# Side-chain replacements in a nanobody against a TrmH family RNA methyltransferase

The target is a bacterial TrmH family RNA methyltransferase.

Target sequence: MREERRKKIEEIYKKRDKNIIVVLEDIKDKHNAGATLRSCDALGILYVYFIFNKLETTYLPAELISSSVGSSKWLEYKIFDAKNFSNPTIACIEELKQNNFKIISSVIDENAIKLPDFKWPEKSALFLGNEAYGLSEEVLKLADYKLYIPMYGMVQSLNVAVAAGIFLYDYVAKKRFFNH

Starting nanobody, numbered sequentially: QVQLVESGGGSVQAGGSLRLSCAASGNVRSIDIVGWFRQAPGKEREGVAALNKQLGKEYYADSVKGRFTVSLDNAKNTVYLQMNSLKPEDTALYYCAAKRYISLGGWDSPERYEYWGQGTQVTVSA

Co-folded model of the target and the binder:
Amino acid sequence: MREERRKKIEEIYKKRDKNIIVVLEDIKDKHNAGATLRSCDALGILYVYFIFNKLETTYLPAELISSSVGSSKWLEYKIFDAKNFSNPTIACIEELKQNNFKIISSVIDENAIKLPDFKWPEKSALFLGNEAYGLSEEVLKLADYKLYIPMYGMVQSLNVAVAAGIFLYDYVAKKRFFNH
Amino acid sequence: QVQLVESGGGSVQAGGSLRLSCAASGNVRSIDIVGWFRQAPGKEREGVAALNKQLGKEYYADSVKGRFTVSLDNAKNTVYLQMNSLKPEDTALYYCAAKRYISLGGWDSPERYEYWGQGTQVTVSA
Repeated sequence: MREERRKKIEEIYKKRDKNIIVVLEDIKDKHNAGATLRSCDALGILYVYFIFNKLETTYLPAELISSSVGSSKWLEYKIFDAKNFSNPTIACIEELKQNNFKIISSVIDENAIKLPDFKWPEKSALFLGNEAYGLSEEVLKLADYKLYIPMYGMVQSLNVAVAAGIFLYDYVAKKRFFNH
Repeated sequence: QVQLVESGGGSVQAGGSLRLSCAASGNVRSIDIVGWFRQAPGKEREGVAALNKQLGKEYYADSVKGRFTVSLDNAKNTVYLQMNSLKPEDTALYYCAAKRYISLGGWDSPERYEYWGQGTQVTVSA
């Protein structure tokens, strides 16, 4: 039983997409982070990076993993925080660029690329920003691509976890089904 | 970028003790999990113990619980495996392994580890 379960876990792990990394910059609400992690697991994403630019950060990915209700347990995490880095966002971006990932920012800007028109690079790092103020100036300056979800109603923005799900499903659909 | 060197292996009689060392060098700040694996002749490599540095959490195979203890010396960048009450079935080539990512669901899976040492032989005679 334990050996059979372990083999199943490793089979799923091998099939996860290692060419996309979801980066959560200063996501303060742990429920938004947790919902995003659930979408990552369900869609076969493996890697999630956390950036905490403020020292007063009150949760850890470890707490989500330890309390985990299944899905977050199967992901791999990195943390860039102010305790360990003078500029956590820059440290994260530098590591991603060293590994040939393109920096993709999610923005609320109609002059950015519309998500349906976007062709995802071979190695993609999708940045999702703070609930109140979005992505930092550093991310916006250093991004290779800026993406937005076209909106046709009264609202100008979506909850970050909902937006994450929409971006990630577009990625999976285009990569897995060639529907780009 | 990270090099791992095991030491402390050798021969001991059943009931004896050994302490294995895994010294890390290079970009050691990037390492979050250090694991110990072993491989007996004709068998698959299996997880023995692991230490998650950031979570402070220790993991043990059922076969070694209560007999083996993993610990960390941050000053020396060295992880230890204290092996007590050794049995002949503990005879194996022991490997140190490390990875950069925080994970709970795979401490004993060799495929999740990025860096490996060359191994140190432990032989337990009856």

All structures and effects on binding described here are a model's estimates, and none has been measured.

1. The first mutant is Y101D/R112L, both in the nanobody's CDR3. Tyr101 rests against target Tyr47, Tyr49, Glu76 and Lys78, while Arg112 forms salt bridges with target Glu10 and Glu76 and touches Tyr13. Predicted affinity falls sharply. The model cannot place this mutant reliably. Losing an aromatic ring and a positive charge while adding an acid near Glu76 is a plausible cause, but the two replacements cannot be judged separately.

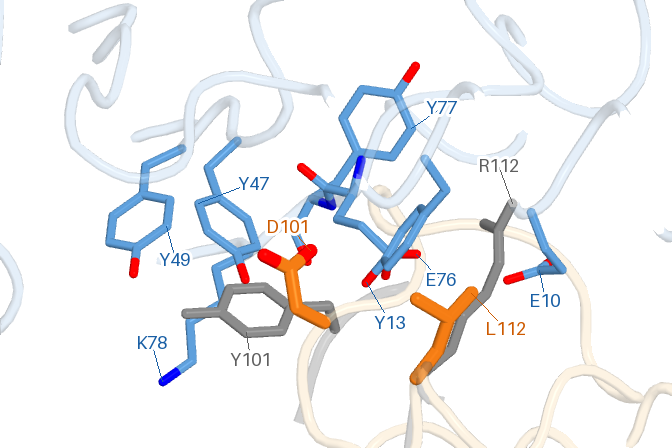
Y101D/R112L laid onto the parent's pose near target Glu10, Tyr13, Tyr47, Tyr49 and Glu76 to Lys78, with old side chains gray, new ones orange and target residues blue. The close-ups each come from a single predicted structure, whose polar contacts are dashed; the discussion ignores those that don't recur across predictions.

2. E111V replaces a CDR3 glutamate that lies against target Lys14. Predicted affinity rises. Val111 contacts Glu10, Tyr13 and Lys14 on the target helix, and nanobody Leu104 gains contacts with target Pro61, Ala62 and Ser72, although some hydrogen bonds elsewhere disappear. Valine probably suits the tyrosine ring and the hydrocarbon stems of its charged neighbors, without bringing a negative charge near Glu10. This mutant becomes the parent sequence.

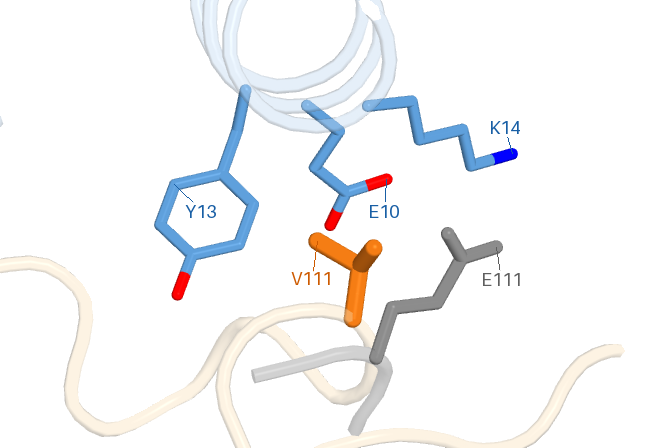
E111V beside target Glu10, Tyr13 and Lys14.

3. In K99V, the residue replaced is a CDR3 lysine that forms a salt bridge with target Glu76. By the model, this mutant is far less likely to bind, and no dependable pose emerges. Valine is short and uncharged, so the result suggests that pairing with Glu76 helps anchor the loop.

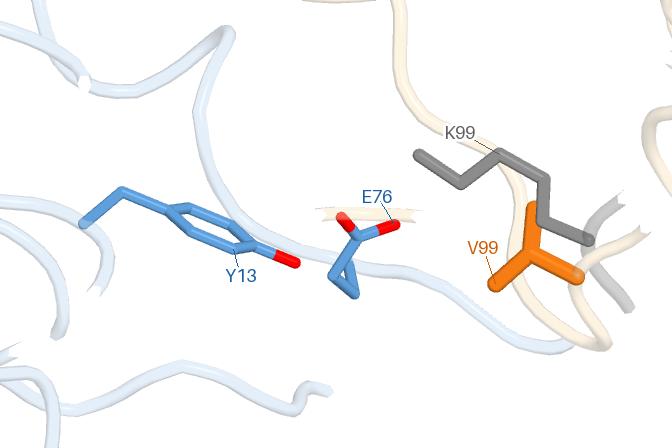
K99V with target Tyr13 and Glu76.

4. Y101R/R112L moves an arginine from one CDR3 position to another. Tyr101 covers target Tyr47, Tyr49 and Glu76 to Lys78; Arg112 pairs with Glu76, touches Tyr13 and hydrogen-bonds to the target backbone at Lys73 and Leu75. There is a large fall in predicted affinity. The pose shifts, and although Arg101 keeps most of the tyrosine's neighbors, Leu112 retains only Tyr13. Net charge is unchanged, so the placement of the charge, the aromatic ring or both appear to matter.

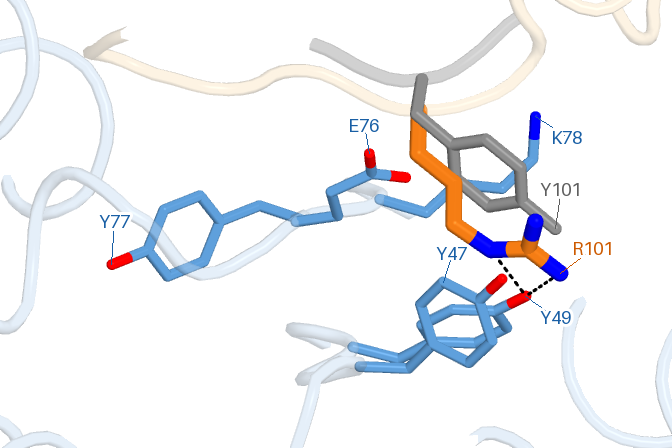
Y101R among target Tyr47, Tyr49, Glu76, Tyr77 and Lys78.

5. L104I/S109G alters two more CDR3 residues. Leu104 sits among target Pro61, Ala62, Ser72, Lys73 and Tyr77, and Ser109 hydrogen-bonds to target Glu10. Predicted affinity falls. Ile104 lies against Ile65 and Lys73, while Gly109 only grazes Glu10. The different branching of isoleucine, the lost hydrogen bond or both could be responsible.

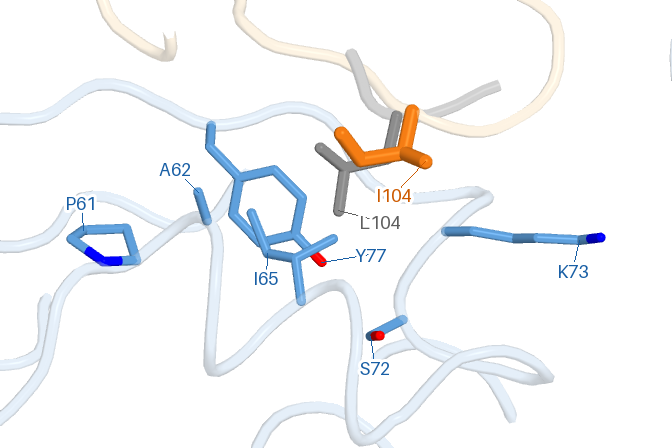
L104I with target Pro61, Ala62, Ile65, Ser72, Lys73 and Tyr77.

6. S109N puts a larger polar residue in place of the serine bonded to target Glu10. Predicted affinity is essentially unchanged, and the parent sequence is kept. Asn109 merely brushes target Arg6 and Glu10. Nanobody Arg112 gains a contact with target Trp74, while Leu104 loses Pro61, Ala62 and Ser72. The serine's hydrogen bond thus seems dispensable.

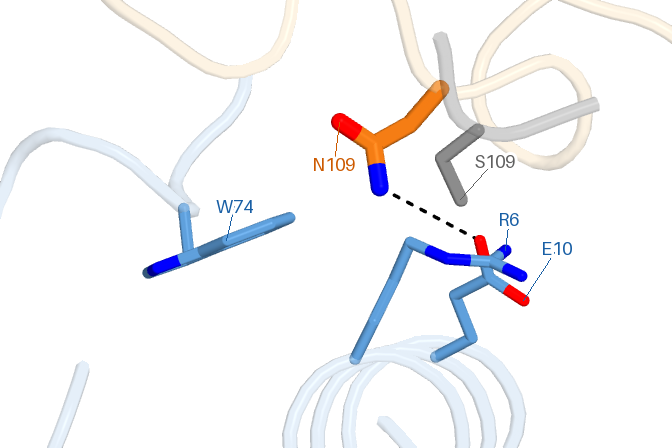
S109N near target Arg6, Glu10 and Trp74.

7. S109G, now on its own, removes the side chain that bonds to target Glu10. The model rates this mutant less likely to bind. Gly109 scarcely reaches Glu10, and Leu104 loses the same contacts as with asparagine, so contacts explain the difference poorly. Glycine may leave the loop too flexible. Its cost here also means that the fall in mutant 5 need not come from L104I.

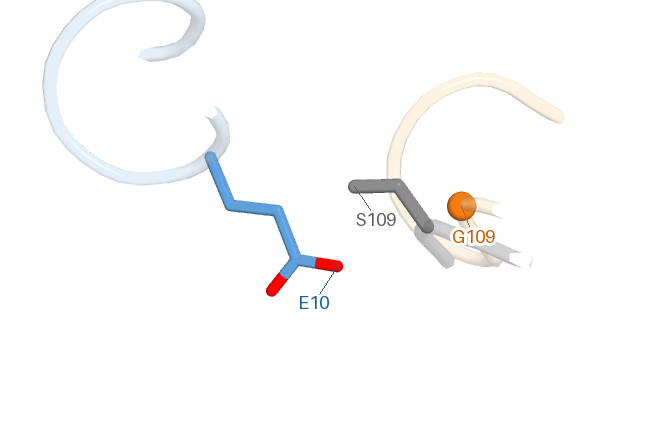
S109G opposite target Glu10.

8. D32S/S109I combines a replacement in CDR1, where Asp32 has no lasting target contact, with another at the serine facing target Glu10. This pair raises predicted affinity. Ser32 also makes no steady contact, but Ile109 packs against target Ile9 and Glu10, and nanobody Arg112 gains Trp74. Nonpolar packing on the helix is the likelier explanation, though an indirect effect of D32S cannot be excluded. Both replacements join E111V in the parent sequence.

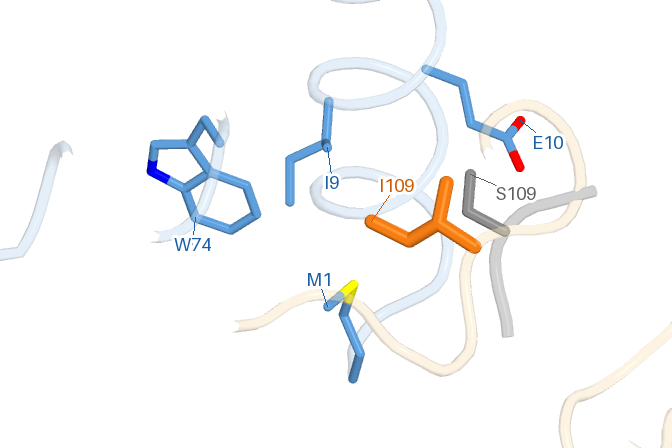
S109I with target Met1, Ile9, Glu10 and Trp74.

9. Y101W/L104M replaces the tyrosine on the target's strands and the leucine against target Pro61, Ala62 and Tyr77. Binding becomes less likely, by the model. Trp101 keeps the tyrosine's neighbors except Tyr77, and Met104 touches only Ile65. Framework Glu44 of the nanobody also loses salt bridges to target Arg6 and Lys7. Either new shape may fit less closely, despite conserving the chemical class.

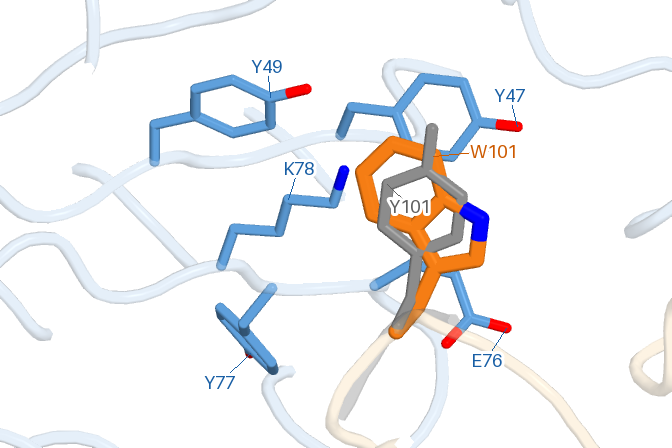
Y101W against target Tyr47, Tyr49, Glu76, Tyr77 and Lys78.

10. L104D/D108K changes the leucine contacting target Pro61, Ala62 and Tyr77, along with a CDR3 aspartate that has no regular target partner. The result is a fall in predicted affinity. Neither new residue holds a contact, although nanobody Ser103 gains hydrogen bonds to the target backbone. Aspartate is probably ill suited to this nonpolar patch, but D108K may contribute too.

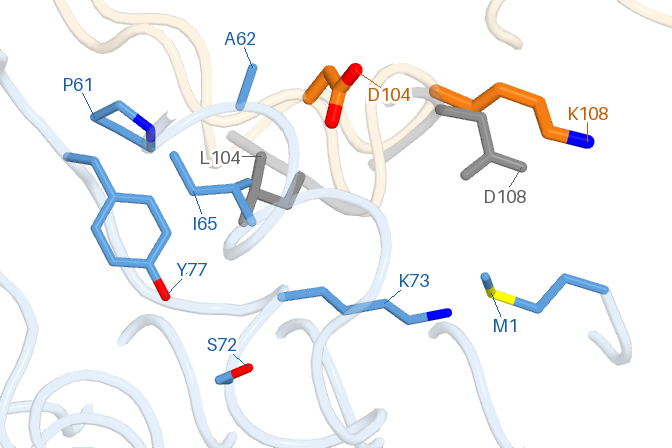
L104D/D108K near target Pro61, Ala62, Ile65, Ser72, Lys73 and Tyr77.

11. I109S/V111E restores the starting residues at two positions that together cover target Ile9, Glu10, Tyr13 and Lys14. Predicted affinity drops steeply. Ser109 regains its hydrogen bond, and Glu111 forms a salt bridge with Lys14 but lies close to the like-charged Glu10. Contacts with Ile9 and Tyr13 from these positions vanish. Nonpolar packing appears to be worth more here than exposed polar bonds, and D32S, which remains, does not sustain the gain alone.

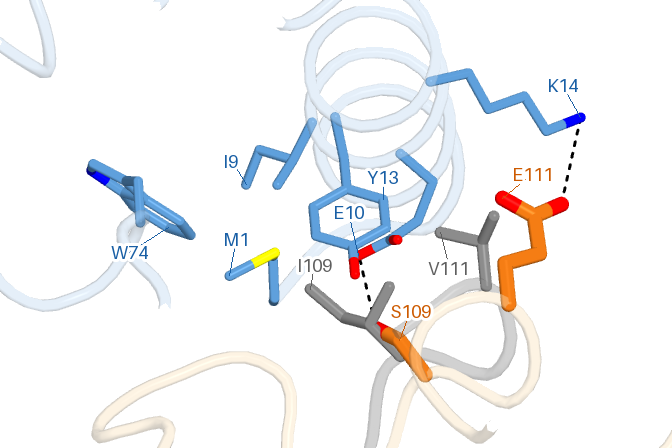
I109S/V111E along target Ile9, Glu10, Tyr13 and Lys14.

12. S103W/L104Y introduces adjacent aromatic residues into CDR3. Ser103 hydrogen-bonds to target Glu76, and Leu104 meets Pro61, Ala62 and Tyr77. The modelled chance of binding is much lower. Tyr104 keeps the leucine's contacts and adds Ile65, whereas Trp103 only skims the target and loses the hydrogen bond. That points toward the tryptophan, although neither replacement is tested alone.

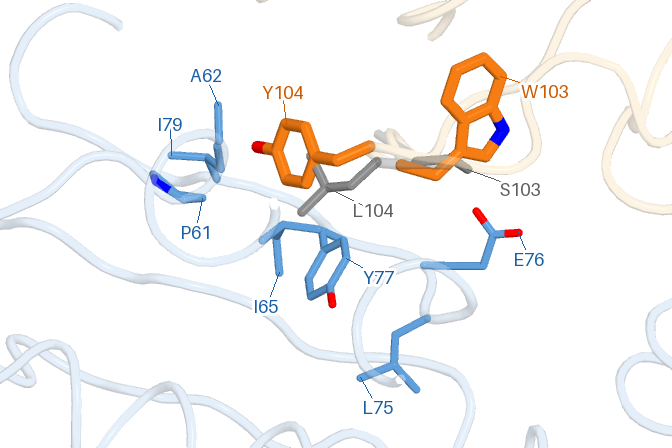
S103W/L104Y with target Pro61, Ala62, Ile65, Leu75, Glu76, Tyr77 and Ile79.

13. G106Y adds a side chain to a CDR3 glycine that has no persistent target contact. Predicted affinity declines. Yet Tyr106 hydrogen-bonds to target Arg5 and packs against Ile9, Lys73 and Trp74, while nanobody Arg112 loses Trp74. These contacts do not readily explain the decline; the loop may need a backbone conformation that glycine adopts more easily.

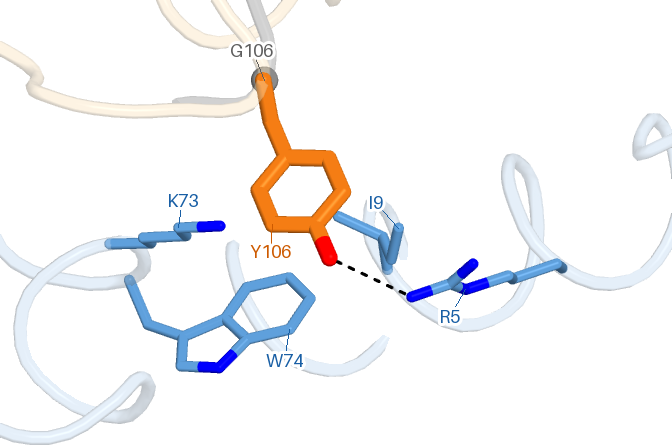
G106Y among target Arg5, Ile9, Lys73 and Trp74.

14. Y101F/R112N removes the hydroxyl from the tyrosine on the target's strands and replaces the arginine that engages target Tyr13, Trp74, Glu76 and the nearby backbone. This mutant is far less likely to bind, by the model. Phe101 keeps all its predecessor's neighbors but Lys78, whereas Asn112 holds only Tyr13. Every mutant lacking Arg112 fares much worse in the predictions, which implicates the arginine, though each also alters Tyr101.

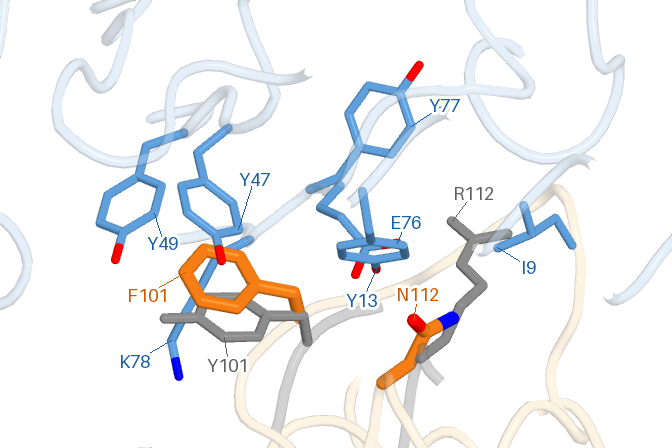
Y101F/R112N with target Ile9, Tyr13, Tyr47, Tyr49 and Glu76 to Lys78.

15. I102K replaces a CDR3 isoleucine that packs against target Tyr77 and Ile79 and shares a backbone hydrogen bond with Tyr77. Predicted affinity falls. Lys102 preserves the backbone bond and the Ile79 contact but no longer packs on Tyr77. A flexible, charged side chain presumably covers this nonpolar surface less well.

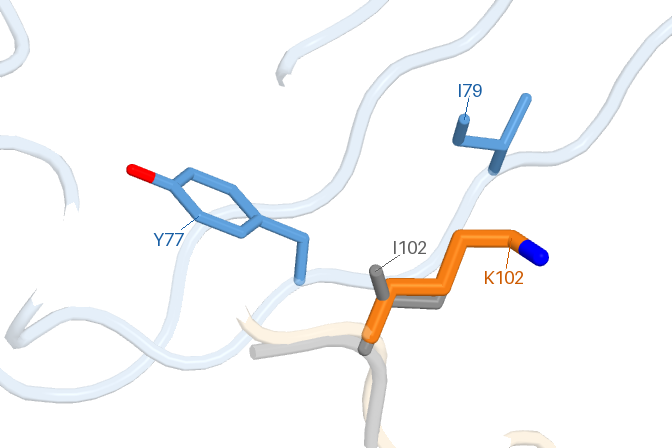
I102K beside target Tyr77 and Ile79.

The best design is mutant 8, which carries D32S/S109I/E111V. Its interface is modelled with confidence, and its predicted affinity is far above that of the starting nanobody.

Final sequence: QVQLVESGGGSVQAGGSLRLSCAASGNVRSISIVGWFRQAPGKEREGVAALNKQLGKEYYADSVKGRFTVSLDNAKNTVYLQMNSLKPEDTALYYCAAKRYISLGGWDIPVRYEYWGQGTQVTVSA

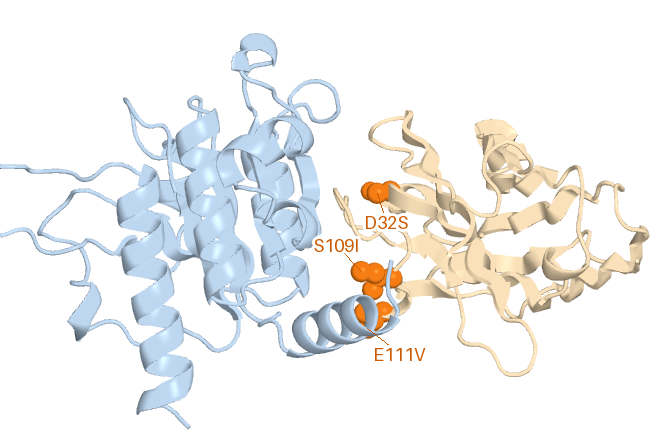
The final complex, with the target pale blue, the nanobody pale orange and side chains that differ from the start as orange spheres.

Against this target, the predictions favor an interface carried mainly by CDR3. Target Glu76 calls for positive partners, Lys99 and probably Arg112, with a small hydrogen-bonding residue at nanobody position 103. The target's strands are best matched by Tyr101 and Ile102, and the patch around target Pro61 and Ala62 by Leu104, although positions 101, 103, 104 and 112 are varied only in pairs. The target helix from Ile9 to Lys14 favors branched nonpolar side chains at nanobody positions 109 and 111, even though it carries charges. The predictions argue against removing the partners of Glu76, putting charges at 102, 104 or 111, using glycine at 109, and adding bulky rings at 103 or 106.